Target, a profilin-5-like protein from Centruroides: MSWSQYVTRLTNIPVGQGKCIFAAFHNLSDGKCFAQEPSRSPNVSPEEIKCIKRGFNSPGILFTSGVTLKGLRFVYLTSIDNTILARKRNLGCVIIKCPKLHAVLIGIYSCNETVNNVFKQMAEIVESCNYPSI

Starting binder, a nanobody (VHH) of 118 residues: QVQLQESGGGLVQAGGSLRLSCAASGTTVSRSDVGWYRQAPGKEREFVATIFVGGRTYYADSVKGRFTISRDNAKNTVYLQMNSLKPEDTAVYYCAVFEARPYFTEYWGQGTQVTVSS

Predicted structure:
Amino acid sequence: MSWSQYVTRLTNIPVGQGKCIFAAFHNLSDGKCFAQEPSRSPNVSPEEIKCIKRGFNSPGILFTSGVTLKGLRFVYLTSIDNTILARKRNLGCVIIKCPKLHAVLIGIYSCNETVNNVFKQMAEIVESCNYPSI
Amino acid sequence: QVQLQESGGGLVQAGGSLRLSCAASGTTVSRSDVGWYRQAPGKEREFVATIFVGGRTYYADSVKGRFTISRDNAKNTVYLQMNSLKPEDTAVYYCAVFEARPYFTEYWGQGTQVTVSS
């Protein structure tokens, strides 16, 4: 399954079942996007990814800076293991580090979704990505 | 059936103090990350303070040195001690509990109003 098919799957999940309104993969080394849906949506910038990368190493800085995605500043909530959670009004985001790919998977969801359902869908994809075919 | 009940809000003069409480049921605050957030009229919700499972604390720059978050495990309650209050601290204050296992779940209280008069 291609990277684009993974992010498309996240945006095609039925409402209430963990649907993302935006999903993207970014390389952690250079911060560049290698798949996103919607493809015509603005990208998360490499500078925003750099801040996320620092946040995984030192989560306290995210309380001050927030988590910025596509110019939208989300209020940082918490991070556990390889996952960062943040909220902005009627939006939320889940950011999961994919260590074996040196990448992150980003999902943005609306308030009619629960973070648990969004995380579950994204975590299944991260699991698939960490164990690619031989 | 997690319930969070904030209390301790009210009207106070600038320079005064308040202590907010977040009493939790259906979750154990010592095994969760717990935070305080606030929202002033016409503004977005902003971070105030958090206490992590391991006891490490973080504060917004605007409240450092004035506010202290603490946890009483016996009462399953998290506190926010607010000293040297300023008019710009006026907001509804929300307690939030974040559980990571088996799945990420966030719980929010109903909020308690804090009003600081000049």

The site centred on target strand residues Val75 to Ile80, Thr83, Leu85 and Arg87, flanked by helical residues including Gly60 and Phe63 in one stretch and Val115, Asn116 and Phe119 in another. The nanobody met it with all three CDRs and part of its framework. Residues are numbered sequentially along each chain, not by an antibody scheme.

All structures and binding effects here were computed and would need confirming by experiment. Each mutant carried one substitution in the nanobody and was compared with the parent, the best design up to that point.

## Mutant 1: position 99

Glutamate 99 to threonine changed a CDR3 residue that had no steady contact with the target. The mutant outperformed the starting design in silico and became the parent. Thr99 only grazed target Ile80, which hardly explained the gain. Removing an unpaired charge near a hydrophobic patch may have helped.

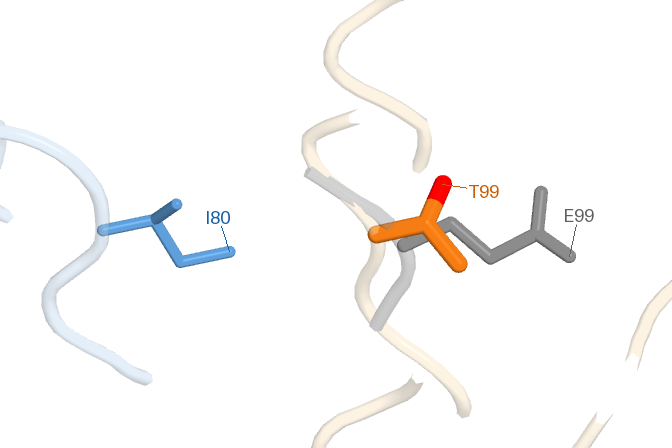
Glutamate 99 to threonine near target Ile80, with the old side chain in gray, the new one in orange and target residues in blue. In every panel, a dashed line is a polar contact in that particular model; the description keeps to bonds found in a majority of the models.

## Mutant 2: position 104

In CDR3, phenylalanine 104 to tyrosine added a hydroxyl to a ring lying against target Ile80, Thr83 and Phe119. The predicted effect was negative, and Phe104 stayed. The tyrosine hydrogen-bonded to the Ile80 backbone and touched Leu85 in place of Thr83, while its own backbone still bonded to target Asn116. The new bond probably did not repay the cost of burying a polar group in this largely hydrophobic pocket.

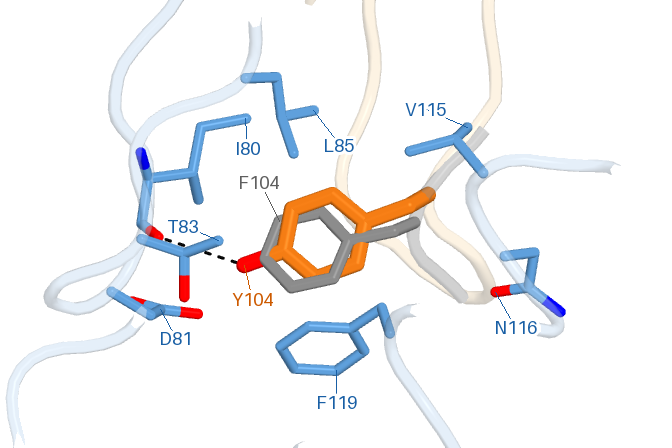
Phenylalanine 104 to tyrosine among target Ile80, Thr83, Leu85, Asn116 and Phe119.

## Mutant 3: position 52

Phenylalanine 52 to tryptophan enlarged a CDR2 ring that rested on target Phe63. This mutant was predicted to bind more tightly and was carried forward. Trp52 kept Phe63 and also reached target Pro59 and Tyr76, so the broader ring likely covered more nonpolar surface between helix and strand.

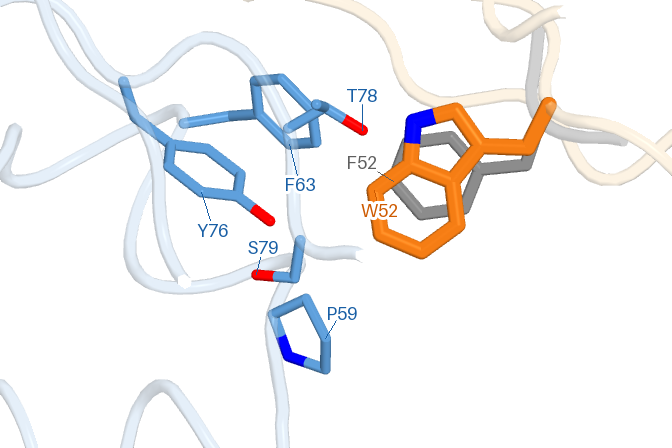
Phenylalanine 52 to tryptophan with target Pro59, Phe63 and Tyr76.

## Mutant 4: position 58

Tyrosine 58 to arginine replaced a CDR2 ring lying over target Gly60 and Phe63. The mutant was far inferior by the score and was dropped. Arg58 touched only Phe63, and the binder's Trp52 lost target Pro59 and Tyr76. Glycine leaves the helix surface open, and a flat ring probably covers it better than a flexible, charged chain.

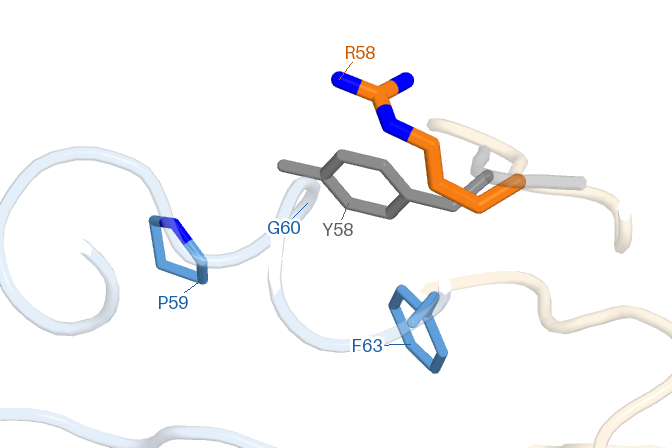
Tyrosine 58 to arginine beside target Pro59, Gly60 and Phe63.

## Mutant 5: position 106

The CDR3 residue changed by glutamate 106 to tyrosine had formed a salt bridge with target Arg87. Much weaker binding was predicted, so the parent stood. Tyr106 contacted target Leu77, Leu85 and Arg87 and hydrogen-bonded to Arg87 and Tyr109, but the binder's Phe98 lost Leu77. The added contacts apparently could not make up for the missing charge pair and the disturbed packing.

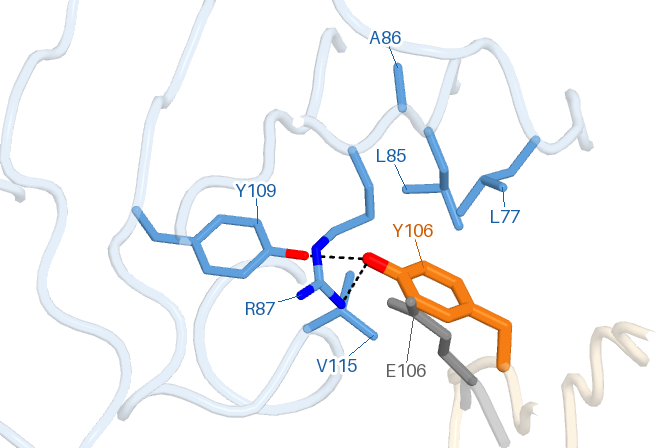
Glutamate 106 to tyrosine with target Leu77, Leu85, Arg87 and Tyr109.

## Mutant 6: position 98

Phenylalanine 98 to methionine exchanged a CDR3 ring that sat against target Leu77 and Thr78. The predicted effect was neutral, and Phe98 was retained. Methionine held both contacts, suggesting that a long, pliable hydrophobic chain could fill much the same space.

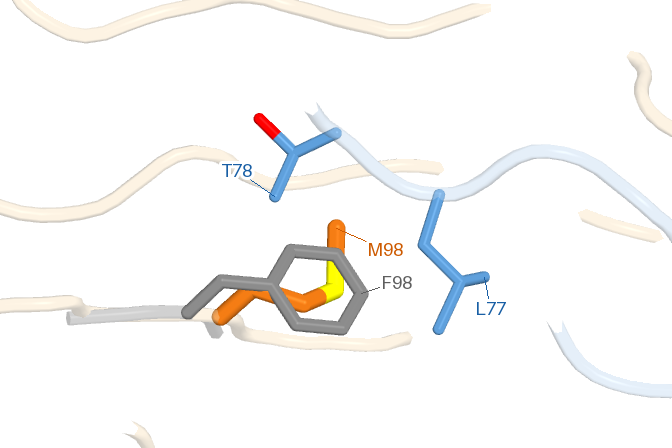
Phenylalanine 98 to methionine against target Leu77 and Thr78.

## Mutant 7: position 33

In CDR1, aspartate 33 to glutamate lengthened a side chain that hydrogen-bonded to target Thr78. The mutant underperformed badly in silico and was set aside. Glu33 lost the bond and leaned on target Ile80 instead. The extra methylene probably carried the carboxylate past its partner and onto a hydrophobic surface.

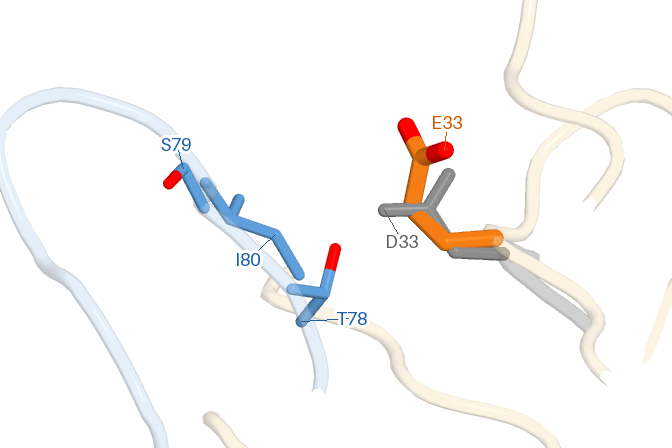
Aspartate 33 to glutamate near target Thr78, Ser79 and Ile80.

## Mutant 8: position 58

Tyrosine 58 to aspartate put a short acid where the ring had covered target Gly60 and Phe63. The result was expected to be a much weaker binder, and Tyr58 remained. Asp58 retained only Phe63, while the binder's Trp52 lost target Pro59 and picked up Thr78. Since both charges fared poorly, the missing ring was the likelier cause.

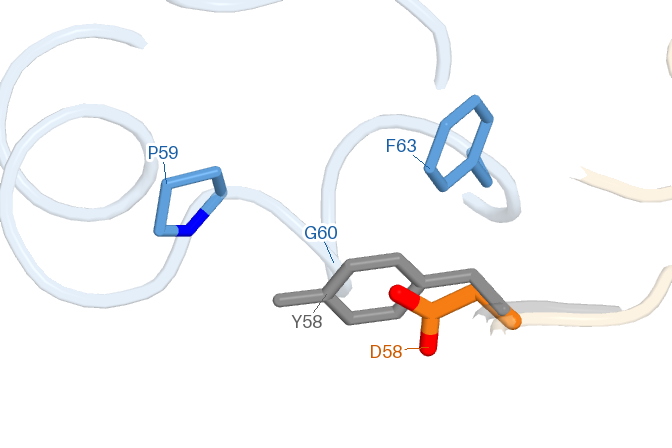
Tyrosine 58 to aspartate beside target Pro59, Gly60 and Phe63.

## Mutant 9: position 33

Aspartate 33 to asparagine neutralised the hydrogen-bond partner of target Thr78 without changing its length. Superior by the score, this mutant became the parent. Asn33 kept the Thr78 bond and added one to the backbone of target Ser79, although some packing elsewhere was lost, including that of the binder's Trp52 on target Tyr76. An amide can donate as well as accept hydrogen bonds, which likely suited this stretch of strand.

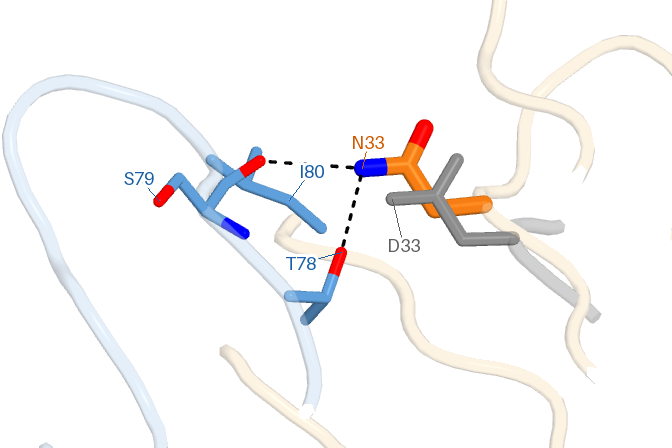
Aspartate 33 to asparagine near target Thr78, Ser79 and Ile80.

## Mutant 10: position 98

Phenylalanine 98 to valine shrank the side chain facing target Leu77 and Thr78. The mutant was predicted to bind more weakly and was not kept. Valine still touched both, but the binder's Asn33 lost its bond to the target Ser79 backbone, and the backbone bond of framework Tyr37 moved from target Leu77 to Tyr76. A short, branched chain may have let the interface settle differently.

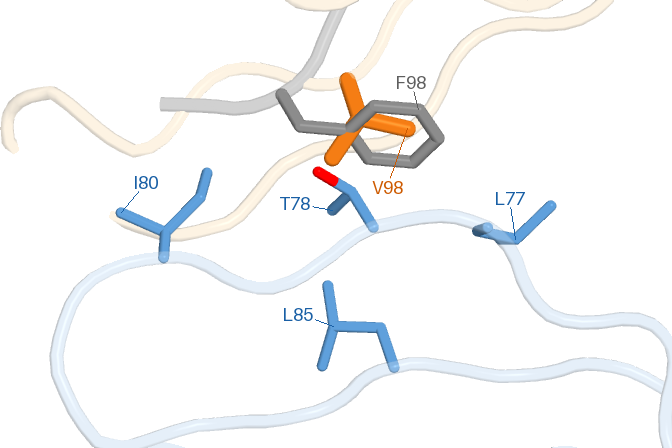
Phenylalanine 98 to valine with target Leu77, Thr78, Ile80 and Leu85.

## Mutant 11: position 98

Phenylalanine 98 to leucine offered target Leu77 and Thr78 a mid-sized branched chain in place of the ring. The predicted effect was strongly negative, leaving the parent unchanged. Both contacts survived, though the bond from the binder's Asn33 to target Ser79 again disappeared. The contacts did not explain why leucine fared worse than the smaller valine; shape may have mattered as well as size.

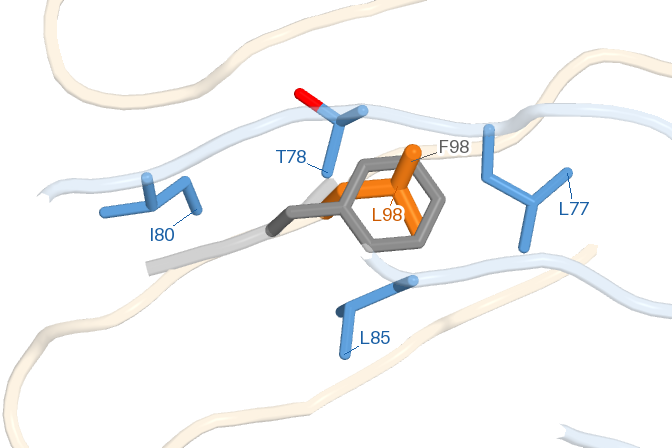
Phenylalanine 98 to leucine with target Leu77, Thr78, Ile80 and Leu85.

## Mutant 12: position 98

Phenylalanine 98 to alanine left only a methyl group where the ring had met target Leu77 and Thr78. In silico the mutant underperformed by a wide margin, and it was discarded. Ala98 reached only Thr78, and the binder's Asn33 and Tyr37 lost their bonds to the backbone of target Ser79 and Leu77. Removing the ring probably left a cavity over Leu77.

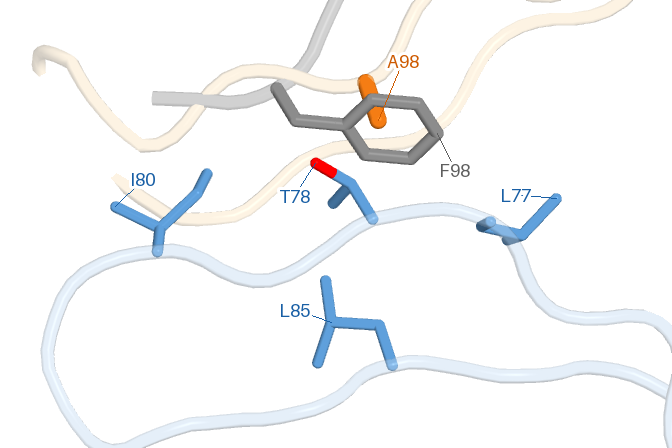
Phenylalanine 98 to alanine with target Leu77, Thr78, Ile80 and Leu85.

## Mutant 13: position 58

Tyrosine 58 to arginine recurred in the current parent, where the ring touched target Pro59, Gly60 and Phe63. It was again predicted to bind far more weakly and was dropped. Arginine held Gly60 this time, along with Phe63, but missed Pro59. Merely reaching the helix seemed to be no substitute for covering it with a ring.

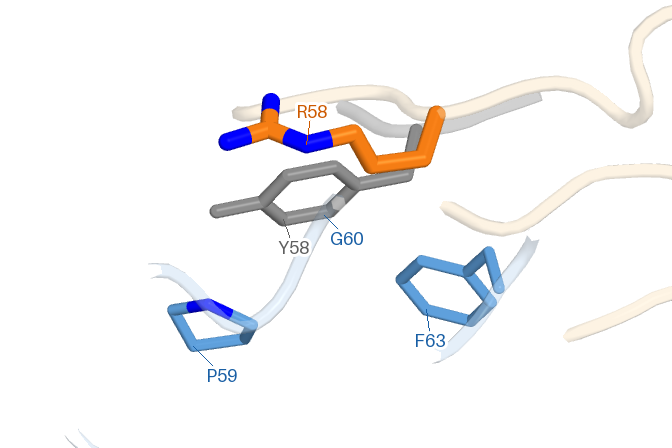
Tyrosine 58 to arginine in the later parent, beside target Pro59, Gly60 and Phe63.

## Mutant 14: position 98

Phenylalanine 98 to serine placed a small polar group at the contact with target Leu77 and Thr78. The score rated the mutant far inferior, so Phe98 stayed. Like alanine, serine touched only Thr78, and the same backbone bonds were lost. Its hydroxyl found no target partner and presumably did nothing to fill the gap.

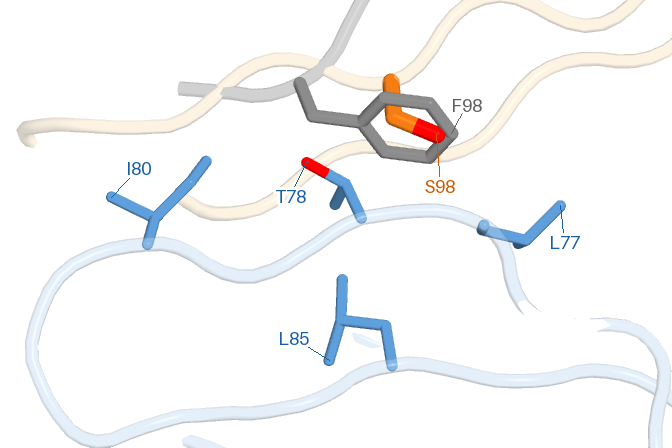
Phenylalanine 98 to serine with target Leu77, Thr78, Ile80 and Leu85.

## Mutant 15: position 50

Threonine 50 to proline altered a CDR2 residue in contact with target Phe63. A much weaker binder was expected, and the substitution was not adopted. Pro50 still touched Phe63, so the contacts did not account for the drop. Proline lacks a backbone NH and may have distorted the strand leading into CDR2.

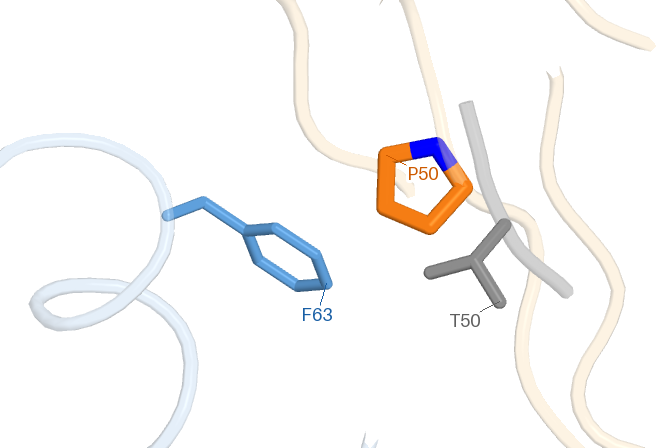
Threonine 50 to proline against target Phe63.

## Mutant 16: position 105

In CDR3, threonine 105 to asparagine changed a residue that only brushed target Val115 and Asn116. The predicted effect was positive, and the mutant became the parent. Asn105 settled against Asn116 without a detected hydrogen bond. Its slightly longer reach probably allowed a closer fit to this polar spot on the helix.

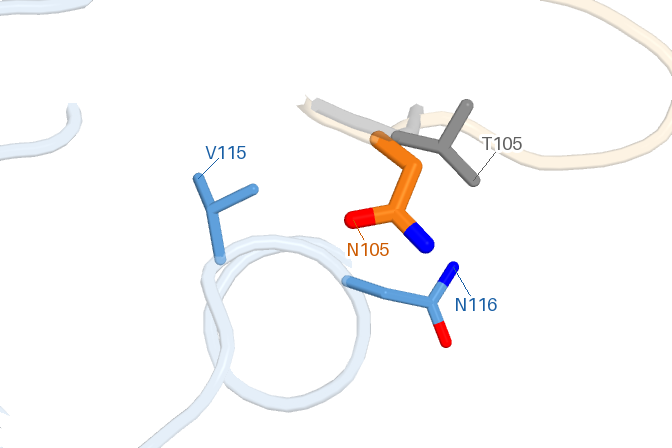
Threonine 105 to asparagine beside target Val115 and Asn116.

## Mutant 17: position 50

Threonine 50 to tryptophan put a bulky ring where a small side chain had met target Phe63. The mutant greatly underperformed in silico, and Thr50 was retained. The complex could not be modelled reliably, so no new contacts could be assigned. There was probably too little room, with the binder's Phe47, Trp52 and Tyr58 already gathered around Phe63.

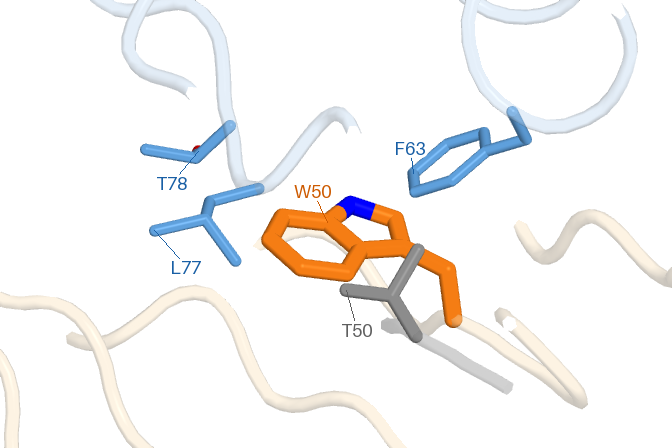
Threonine 50 to tryptophan near target Phe63, Leu77 and Thr78.

## The resulting design

Mutant 16 was the best overall. It combined aspartate 33 to asparagine, phenylalanine 52 to tryptophan, glutamate 99 to threonine and threonine 105 to asparagine. It was predicted to bind far more tightly than the starting design, and its interface was modelled with confidence.

Final sequence: QVQLQESGGGLVQAGGSLRLSCAASGTTVSRSNVGWYRQAPGKEREFVATIWVGGRTYYADSVKGRFTISRDNAKNTVYLQMNSLKPEDTAVYYCAVFTARPYFNEYWGQGTQVTVSS

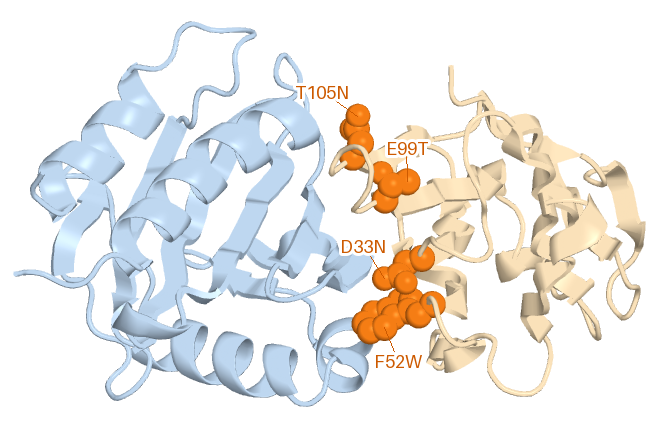
The whole final complex, with the target in pale blue, the binder in pale orange and side chains that differ from the start as orange spheres.

## What the predictions favored

Around target Pro59, Gly60 and Phe63, the predictions favored broad aromatic side chains, Trp52 and Tyr58, with the small Thr50 alongside. Either charge at binder position 58, and proline or tryptophan at 50, carried a large predicted cost.

Along the target strand, Leu77 and Thr78 were best covered by phenylalanine or methionine at binder position 98, rather than small or branched aliphatic residues. Target Thr78 and the Ser79 backbone favored the short, neutral amide of Asn33 over an acid, especially a longer one. Framework Tyr37 and Trp108 also contacted target Leu77, and Glu44 paired with target Lys88, but these were never varied.

In CDR3, the predictions favored Phe104, without a hydroxyl, in the pocket of target Ile80, Thr83, Leu85 and Phe119, and Glu106 opposite target Arg87. At the margins they preferred threonine to glutamate at binder position 99, and asparagine at 105 beside target Asn116. Extra contacts brought no predicted benefit where they came with a hydroxyl in the hydrophobic pocket or the loss of the Arg87 salt bridge.